Q: The target is an ACT domain-containing protein from Phenylobacterium: MAESAPSPRRTFLLETAPEADALLRVLAPFAALGARILALEAREAQGRTSIRIEAEGVGGEAGDHLAERLRRLPFVMQVGVVWRLEAAT

The starting nanobody, numbered sequentially along the chain, is: QVQLQESGGGLVQAGGSLRLSCAASEHLSDRYRNGWFRQAPGKEREFVAAISWSGRITYYADSVKGRFTISRDNAKRTQYLQMSSLKPEDTAVYYCAAGNDKGFVIFPDDYDYWGQGTQVTVSS

Structure prediction before any mutation:
């Protein structure tokens, strides 16, 4: 029996201009790809919004294409995709 | 004034290993995160790895995940990058950096202090 076999997981890190609906507009491409959002954090400071999104279903080329779509949004200043690891407690 | 100094670079054959060190000269807050970036000739500087001030959270670029390990020793004010399974495309000048732990690790502008760089060359 297959338990939920791990889907590829990526961490997307964005900085955006502080638009009123920046978070919603950033999330739309994830929904369009059917990506499952596992964690979301957004903070606004010093005229910028910093957004961290951990998502499932965006491994490999799908994740790279998503990052490029995000970079093309006019209010998005920077996008990075990384692996984030946390030590066991 | 805080200065960062890399060491441990050099020439190594593909498949080999190197350990880079980055020591802070003084007065760096224990709440600064540490990062490594690299720049090959003709390319933009790219993120490699980072570690939170506590040491409990680490970050890796896709290209190095599983091959590189970042760590830190706060008592020695030193961070380390253990590089294994090295490939010719890892050839670059490697820069260590330190910055406020409230920014994002991949963005060079979020780091306050930088080393001068150490050359890593991986021959095939």
């Amino acid at each position: 029996m297959a338990e939920s076999a791990p889907s590829p997981r990526r961490t997307f890190l964005l900085e955006t201009a502080p638009e009123a609906d920046a978070l919603l507009r950033v999330l739309a491409p994830f929904a369009a790809l059917g990506a499952r959002i596992l964690a979301l954090e957004a903070r606004e400071a010093q005229g910028r919004t910093s957004i961290r999104i951990e998502a499932e279903g965006v491994g490999g080329e799908a994740g790279d294409h998503l990052a490029e779509r995000l970079r093309r949004l006019p209010f998005v200043m920077q996008v990075g995709v990384v692996w984030r690891l946390e030590a066991a407690t | 004034q805080v200065q960062l100094q890399e060491s441990g670079g050099g020439l190594v054959q593909a498949g080999g290993s190197l350990r880079l060190s980055c020591a802070a000269s003084e007065h760096l807050s224990d709440r600064y995160r540490n990062g490594w970036f690299r720049q090959a000739p003709g390319k933009e500087r790219e993120f490699v790895a980072a570690i939170s001030w506590s040491g409990r959270i680490t970050y890796y670029a896709d290209s190095v995940k599983g091959r590189f390990t970042i760590s830190r020793d706060n008592a020695k004010r030193t961070q380390y990058l253990q590089m294994s399974s090295l490939k010719p495309e890892d050839t670059a000048v490697y820069y260590c950096a330190a910055g406020n732990d409230k920014g994002f690790v991949i963005f060079p502008d979020d780091y306050d202090y930088w080393g001068q760089g150490t050359q890593v060359t991986v021959s095939s």

A: All structures and binding outcomes here are in silico predictions, not measurements.

Q: How does the binder fare with F104W+F107Y in CDR3?

A: It ranks about level with the starting design, which remains the parent sequence. Tryptophan keeps phenylalanine's packing on target L13, S50, I51 and R52 and adds hydrogen bonds to E15 and S50. Tyrosine at 107 still rests on target E15 but leaves Q78. The extra polar contacts bring no net gain.

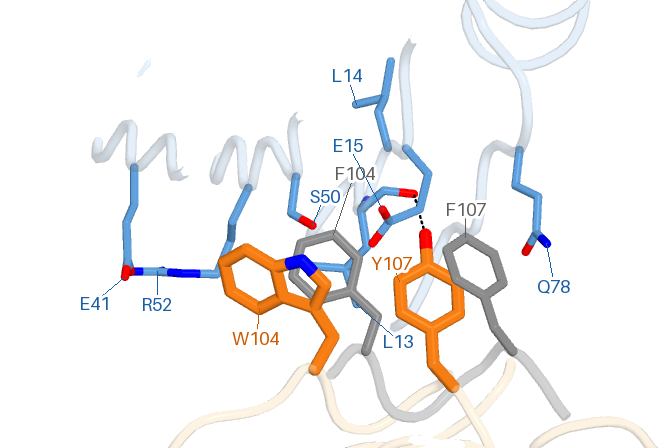
F104W+F107Y near target L13, E15, S50, R52 and Q78, with old side chains gray, new ones orange and target residues blue. Only one of the repeated predictions is pictured each time, with dashes for its possible hydrogen bonds; the discussion ignores those that don't recur across predictions.

Q: What about F104W+I106L+D110E?

A: Predicted binding is essentially unchanged. Binder W104 covers much the same patch as phenylalanine, and L106 adds target V82 to its contacts with L13 and G80. At 110, a salt bridge to target R48 is lost, and the longer glutamate lies near the like-charged E15. Gains and losses may cancel.

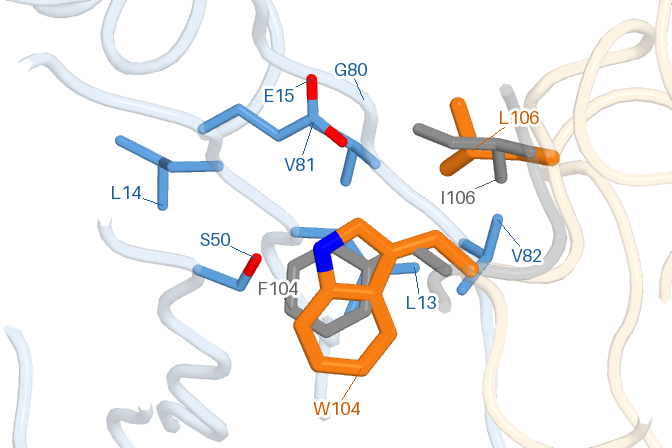
F104W+I106L beside target L13, E15, S50, G80 and V82.

Q: And R56A+T58K, in CDR2?

A: This candidate also ties with the parent sequence. Binder positions 56 and 58 pair backbone to backbone with target A87 and L85, and those bonds survive the new side chains. Arginine's additional hydrogen bond to the A87 backbone disappears at no apparent net cost.

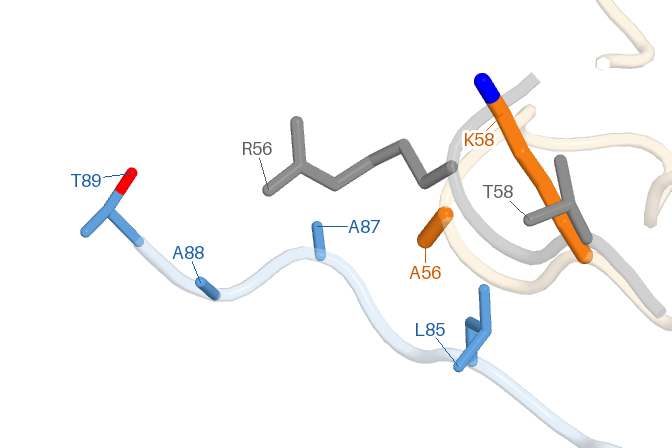
R56A+T58K alongside target L85, A87, A88 and T89.

Q: What does K102D+D110E do in CDR3?

A: It is predicted to strengthen binding greatly and becomes the parent sequence. Binder K102 reaches target R43 only through a backbone hydrogen bond, whereas aspartate forms a salt bridge with it. Binder E110 pairs with R43 too, in place of R48, and F104 gains packing on target E41 and R43. Putting acids around this arginine plausibly drives the gain, though neither replacement is tested alone.

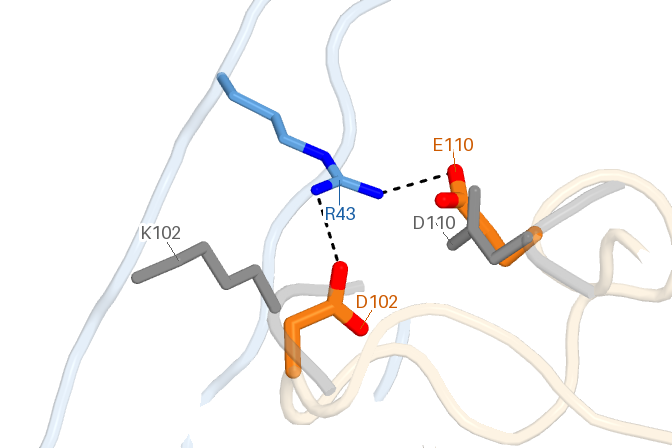
K102D+D110E at target R43, with the old binder laid onto the new pose.

Q: How does D101N+G103L compare with that parent sequence?

A: It ranks worse and is set aside. Binder N101 only grazes target R43, where aspartate has no stable contact. Leucine gives position 103 packing on target E41 and R52, plus a backbone hydrogen bond to R52. However, binder D102 loses its salt bridge to R43 and F104 loses E41, suggesting that leucine and phenylalanine compete for space.

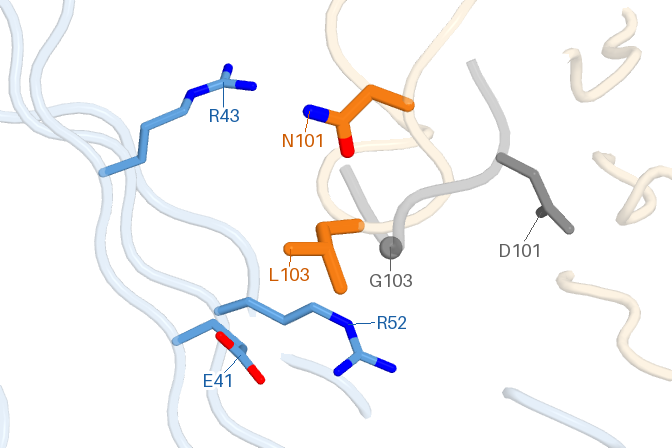
D101N+G103L near target E41, R43 and R52.

Q: What happens with R56I+I57R+D109F?

A: The candidate falls far behind in the prediction, with no reliable pose from which to read contacts. In the parent sequence, binder I57 lies against target R84 and E86, and D109 forms a salt bridge with R48. Arginine at 57 might repel R84, phenylalanine cannot form that bridge, and isoleucine at 56 has no polar group to offer target A87. Any of these could contribute.

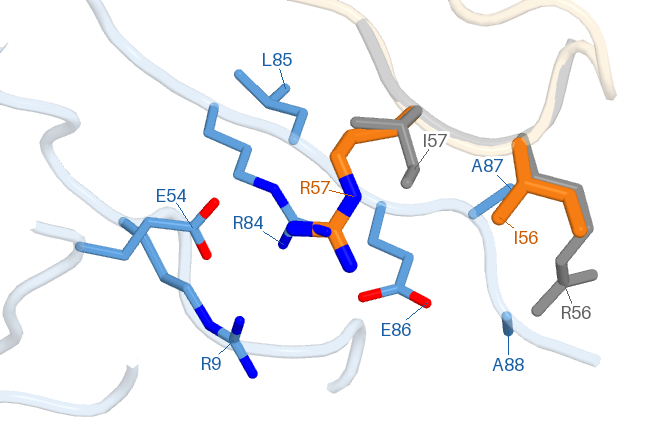
R56I+I57R near target R84, E86 and A87, with the variant laid onto the earlier design's pose.

Q: And I57K+V105L+I106F?

A: It ranks far lower, and its placement on the target is uncertain. Binder V105 only brushes target L13, while I106 sits on L13 and G80, where a ring may be too bulky. Lysine at 57 would again bring a positive charge toward target R84.

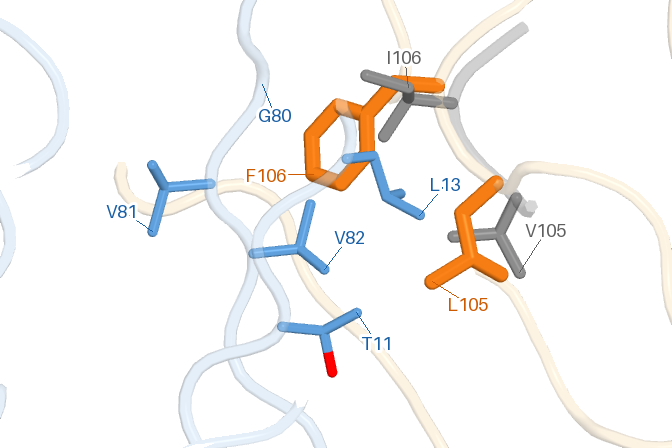
V105L+I106F near target L13, G80 and V82, with the variant laid onto the earlier design's pose.

Q: What is the outcome for R56M+V105I?

A: Binding is predicted to weaken sharply. Methionine keeps the backbone pairing with target A87 and trades arginine's extra hydrogen bond for packing, while binder I105 barely reaches target L13 and V82. Alanine at 56 gives up that same bond without apparent harm, so these local changes explain little. The loss of binder D102's salt bridge to target R43 may matter more.

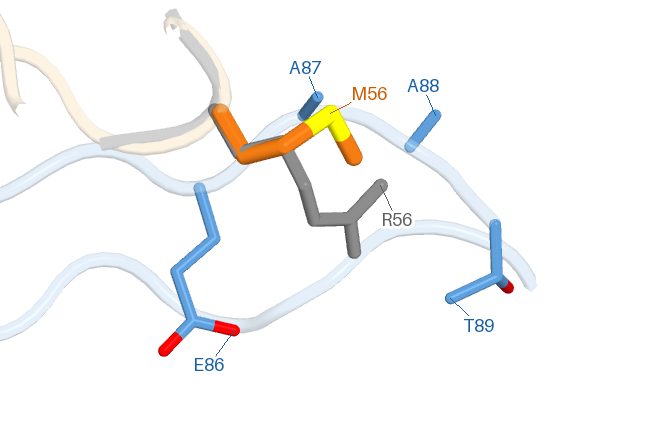
R56M beside target E86, A87, A88 and T89.

Q: How about I57K+F104W?

A: It underperforms badly in silico and yields no trustworthy pose. Binder F104 spans target L13, E41, R43 and S50 through R52, and tryptophan could crowd that patch, although the starting design tolerates it. Every candidate with a basic residue at 57 loses a dependable pose, which casts suspicion on the lysine without isolating it.

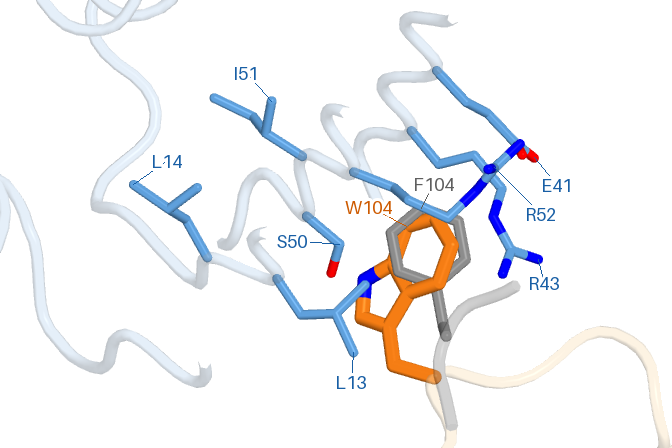
F104W among target L13, E41, R43, S50 and R52.

Q: What does D101N+G103L+F104G give?

A: It comes out far ahead in the prediction and is the new parent sequence. Binder L103 now packs on target E41, A42, R43, S50 and R52, much of the phenylalanine's former site, while G104 just skims E15. Binder N101 hydrogen-bonds to target R43 and S50, and I106 and F107 gain target V82 and V79, although E110 lets go of R43.

Only F104G separates this candidate from D101N+G103L, which ranks worse than their shared parent sequence. Removing the ring is therefore decisive in this setting, probably because it makes room for leucine and lets the loop settle.

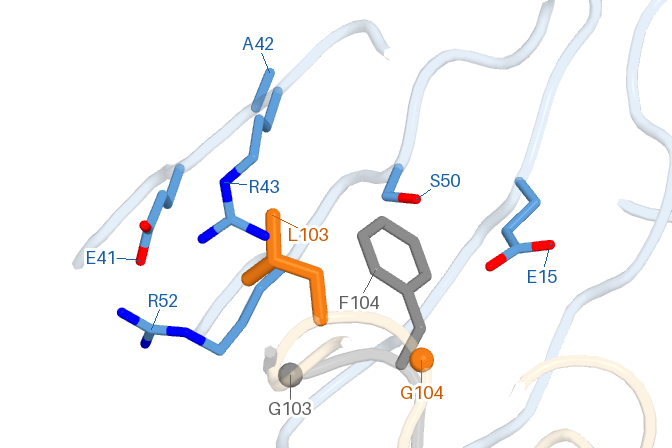
G103L+F104G near target E15, E41, R43, S50 and R52, with the old binder laid onto the new pose.

Q: From there, what about L103W+E110D?

A: That ranks far worse. Tryptophan touches the same target residues as leucine, but binder N101 loses its hydrogen bonds to R43 and S50, perhaps displaced by the ring. The shorter acid at 110 gives up a salt bridge to target R48 and packing on E15, yet stays near E15's negative charge.

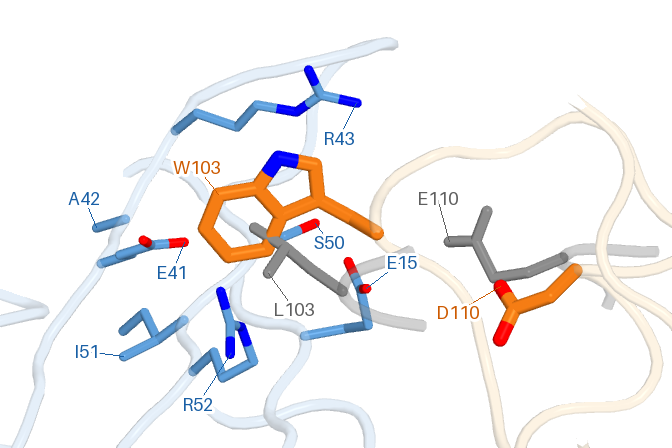
L103W+E110D near target E15, E41, R43, S50 and R52.

Q: And T58I+L103W+F107D?

A: The prediction puts it far below the parent sequence. Binder I58 preserves the backbone pairing with target L85, but W103 loses R52, and N101 no longer bonds to S50. Aspartate at 107 gains a salt bridge to target R48 and keeps Q78, while abandoning the ring's packing on L13, L14, E15 and V79. A charge seems a poor substitute for that broad cover.

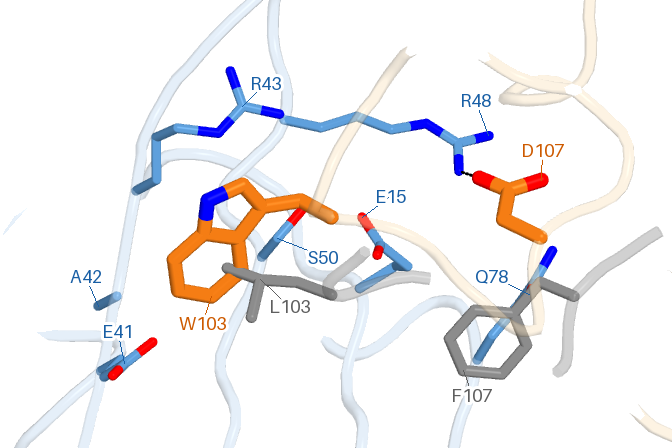
L103W+F107D near target E15, E41, R43, R48 and Q78.

Q: How does Y59F+L103W rank?

A: Far lower. Without its hydroxyl, binder residue 59 in CDR2 still packs on target R84 but not V82. Tryptophan at 103 slips off target R52, and binder N101 loses its bonds to R43 and S50. That recurring disruption points toward the tryptophan, though Y59F may share the cost.

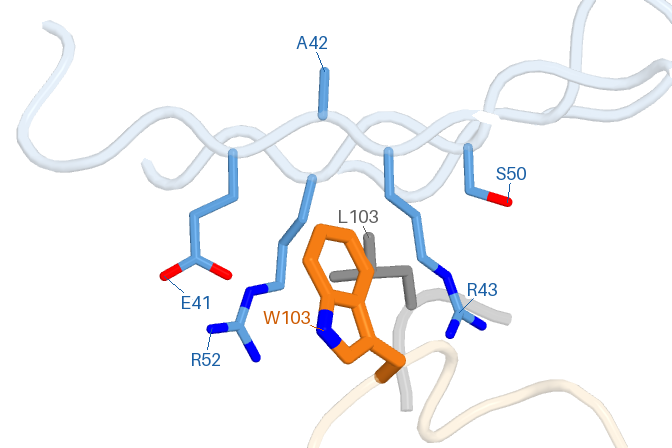
L103W against target E41, A42, R43, S50 and R52.

Q: What comes of I106V+F107L?

A: This pair is predicted to weaken binding severely, and no pose is credible. In the parent sequence, binder I106 covers target L13, G80 and V82, and F107 covers L13 through E15, Q78 and V79. Both replacements stay hydrophobic, but shrinking the two together may leave this strand surface underfilled.

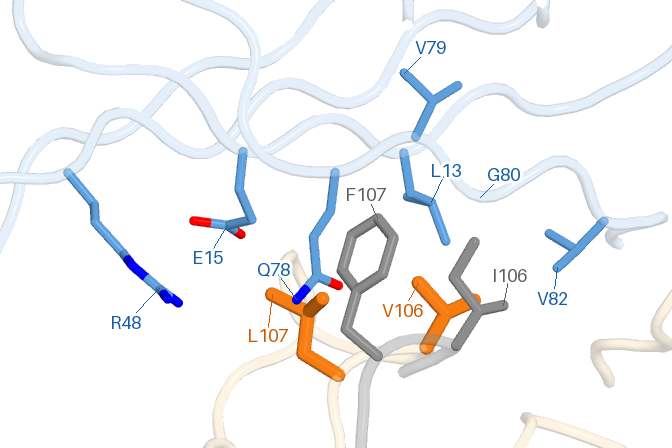
I106V+F107L near target L13, E15, Q78, V79, G80 and V82.

Q: What about L103W+I106A+D109E?

A: It trails the parent sequence by a wide margin in silico. Binder W103 keeps leucine's contacts and adds target I51, but N101 again loses S50. Alanine at 106 barely reaches the surface that isoleucine covers. Glutamate at 109 keeps a hydrogen bond to target Q78 and escapes the nearby charge of E15, but loses the salt bridge to R48.

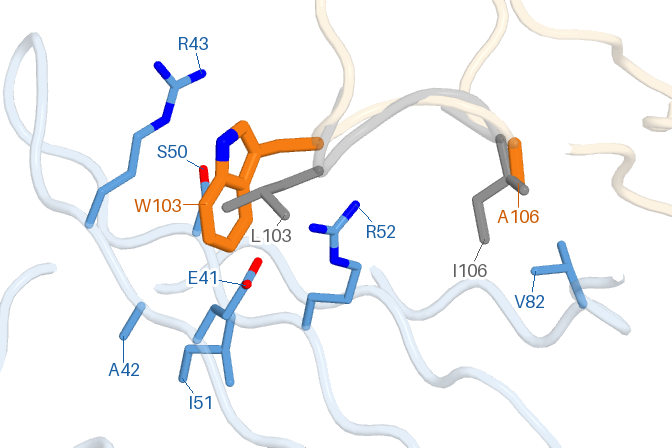
L103W+I106A near target E41, R43, S50, R52 and V82.

Q: And R33V+I106A+D109E?

A: It ranks about the same as the parent sequence, which is retained. Binder position 33, in CDR1, has no lasting target contact as either residue. A106 and E109 shed contacts much as before, and F107 extends onto target G80, perhaps compensating. Here L103 and the N101 hydrogen bonds remain, which implicates tryptophan in the previous drop, assuming R33V does little.

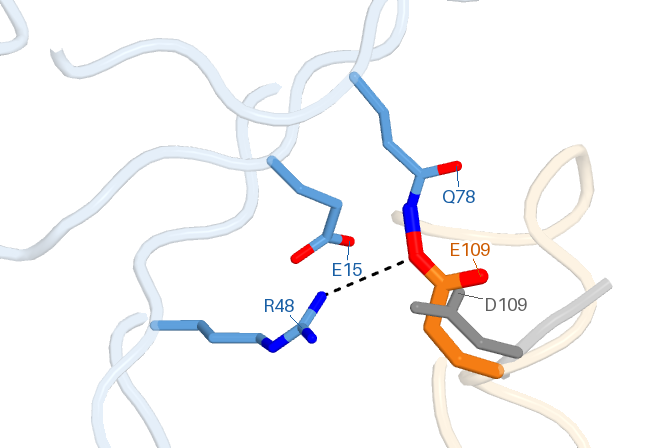
D109E near target E15, R48 and Q78.

Q: How does L103Y+I106A do?

A: It comes out far behind in the prediction. Tyrosine holds target E41, R43 and S50 but loses A42 and R52, and binder N101's bond to S50 disappears. A106 again makes only glancing contact. Since that alanine is tolerated in the previous candidate, the ring at 103 is the likelier cause.

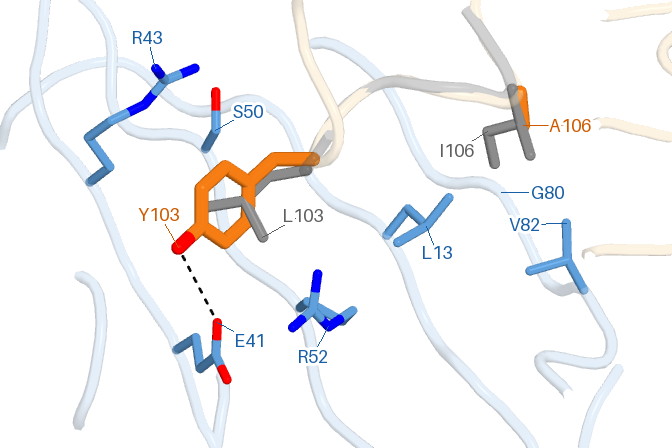
L103Y+I106A near target L13, E41, R43, S50, R52 and V82.

Q: What about I106S+F107Y?

A: The candidate ranks lower. Binder Y107 keeps broad packing and adds hydrogen bonds to the backbone of target L13 and G80, but serine hardly touches isoleucine's patch of L13, G80 and V82. A small polar group may suit that nonpolar surface poorly, though the two effects cannot be separated.

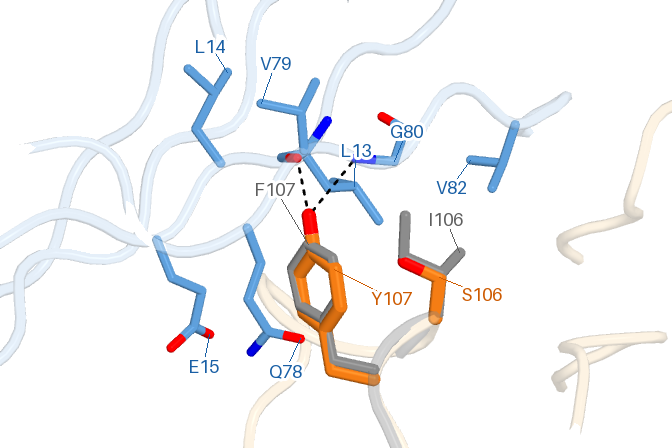
I106S+F107Y near target L13, E15, Q78, G80 and V82.

Q: And L103K+D109Q?

A: It is predicted to weaken binding greatly. Lysine loses all of leucine's steady contacts, plausibly because target R43 and R52 disfavor another positive charge, and binder N101 loses its hydrogen bonds. Neutral Q109 still bonds to target Q78 but cannot form the salt bridge to R48.

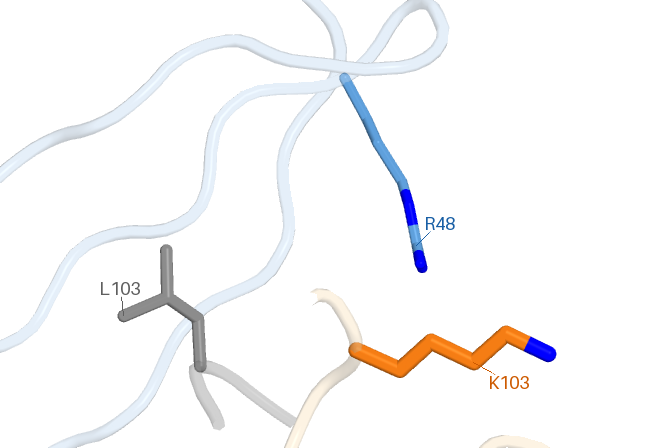
L103K with target R48, the old binder laid onto the new pose.

Q: Which design is best overall?

A: The one carrying D101N+K102D+G103L+F104G+D110E, which ranks far above the start and has a confidently predicted interface: QVQLQESGGGLVQAGGSLRLSCAASEHLSDRYRNGWFRQAPGKEREFVAAISWSGRITYYADSVKGRFTISRDNAKRTQYLQMSSLKPEDTAVYYCAAGNNDLGVIFPDEYDYWGQGTQVTVSS

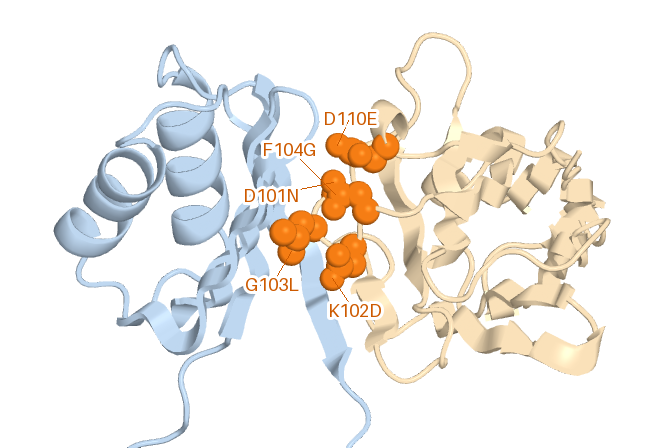
The whole final complex, target pale blue and binder pale orange, with side chains that differ from the start as orange spheres.

Q: What does this target want from a binder?

A: The predictions favor a CDR3 fitted around target R43: asparagine at 101 to hydrogen-bond with R43 and S50, aspartate at 102 for a salt bridge, and leucine at 103 with glycine at 104 to make room. They also favor a broad ring at 107 over target L13, Q78 and V79, with isoleucine beside it at 106, although alanine can be tolerated there. Acids at binder 109 and 110 pair with target R48.

CDR2 and the framework hold the target stretch from V82 to A87, through backbone bonds at binder 56, 58 and 60 and packing by F47, I57 and Y59. Binder D62 adds a salt bridge to target R10, though the framework is never varied.

Judging from combined replacements, the predictions disfavor aromatic or basic residues at 103, leucine there with phenylalanine still at 104, a positive charge at 57, and shrinking 106 and 107 together.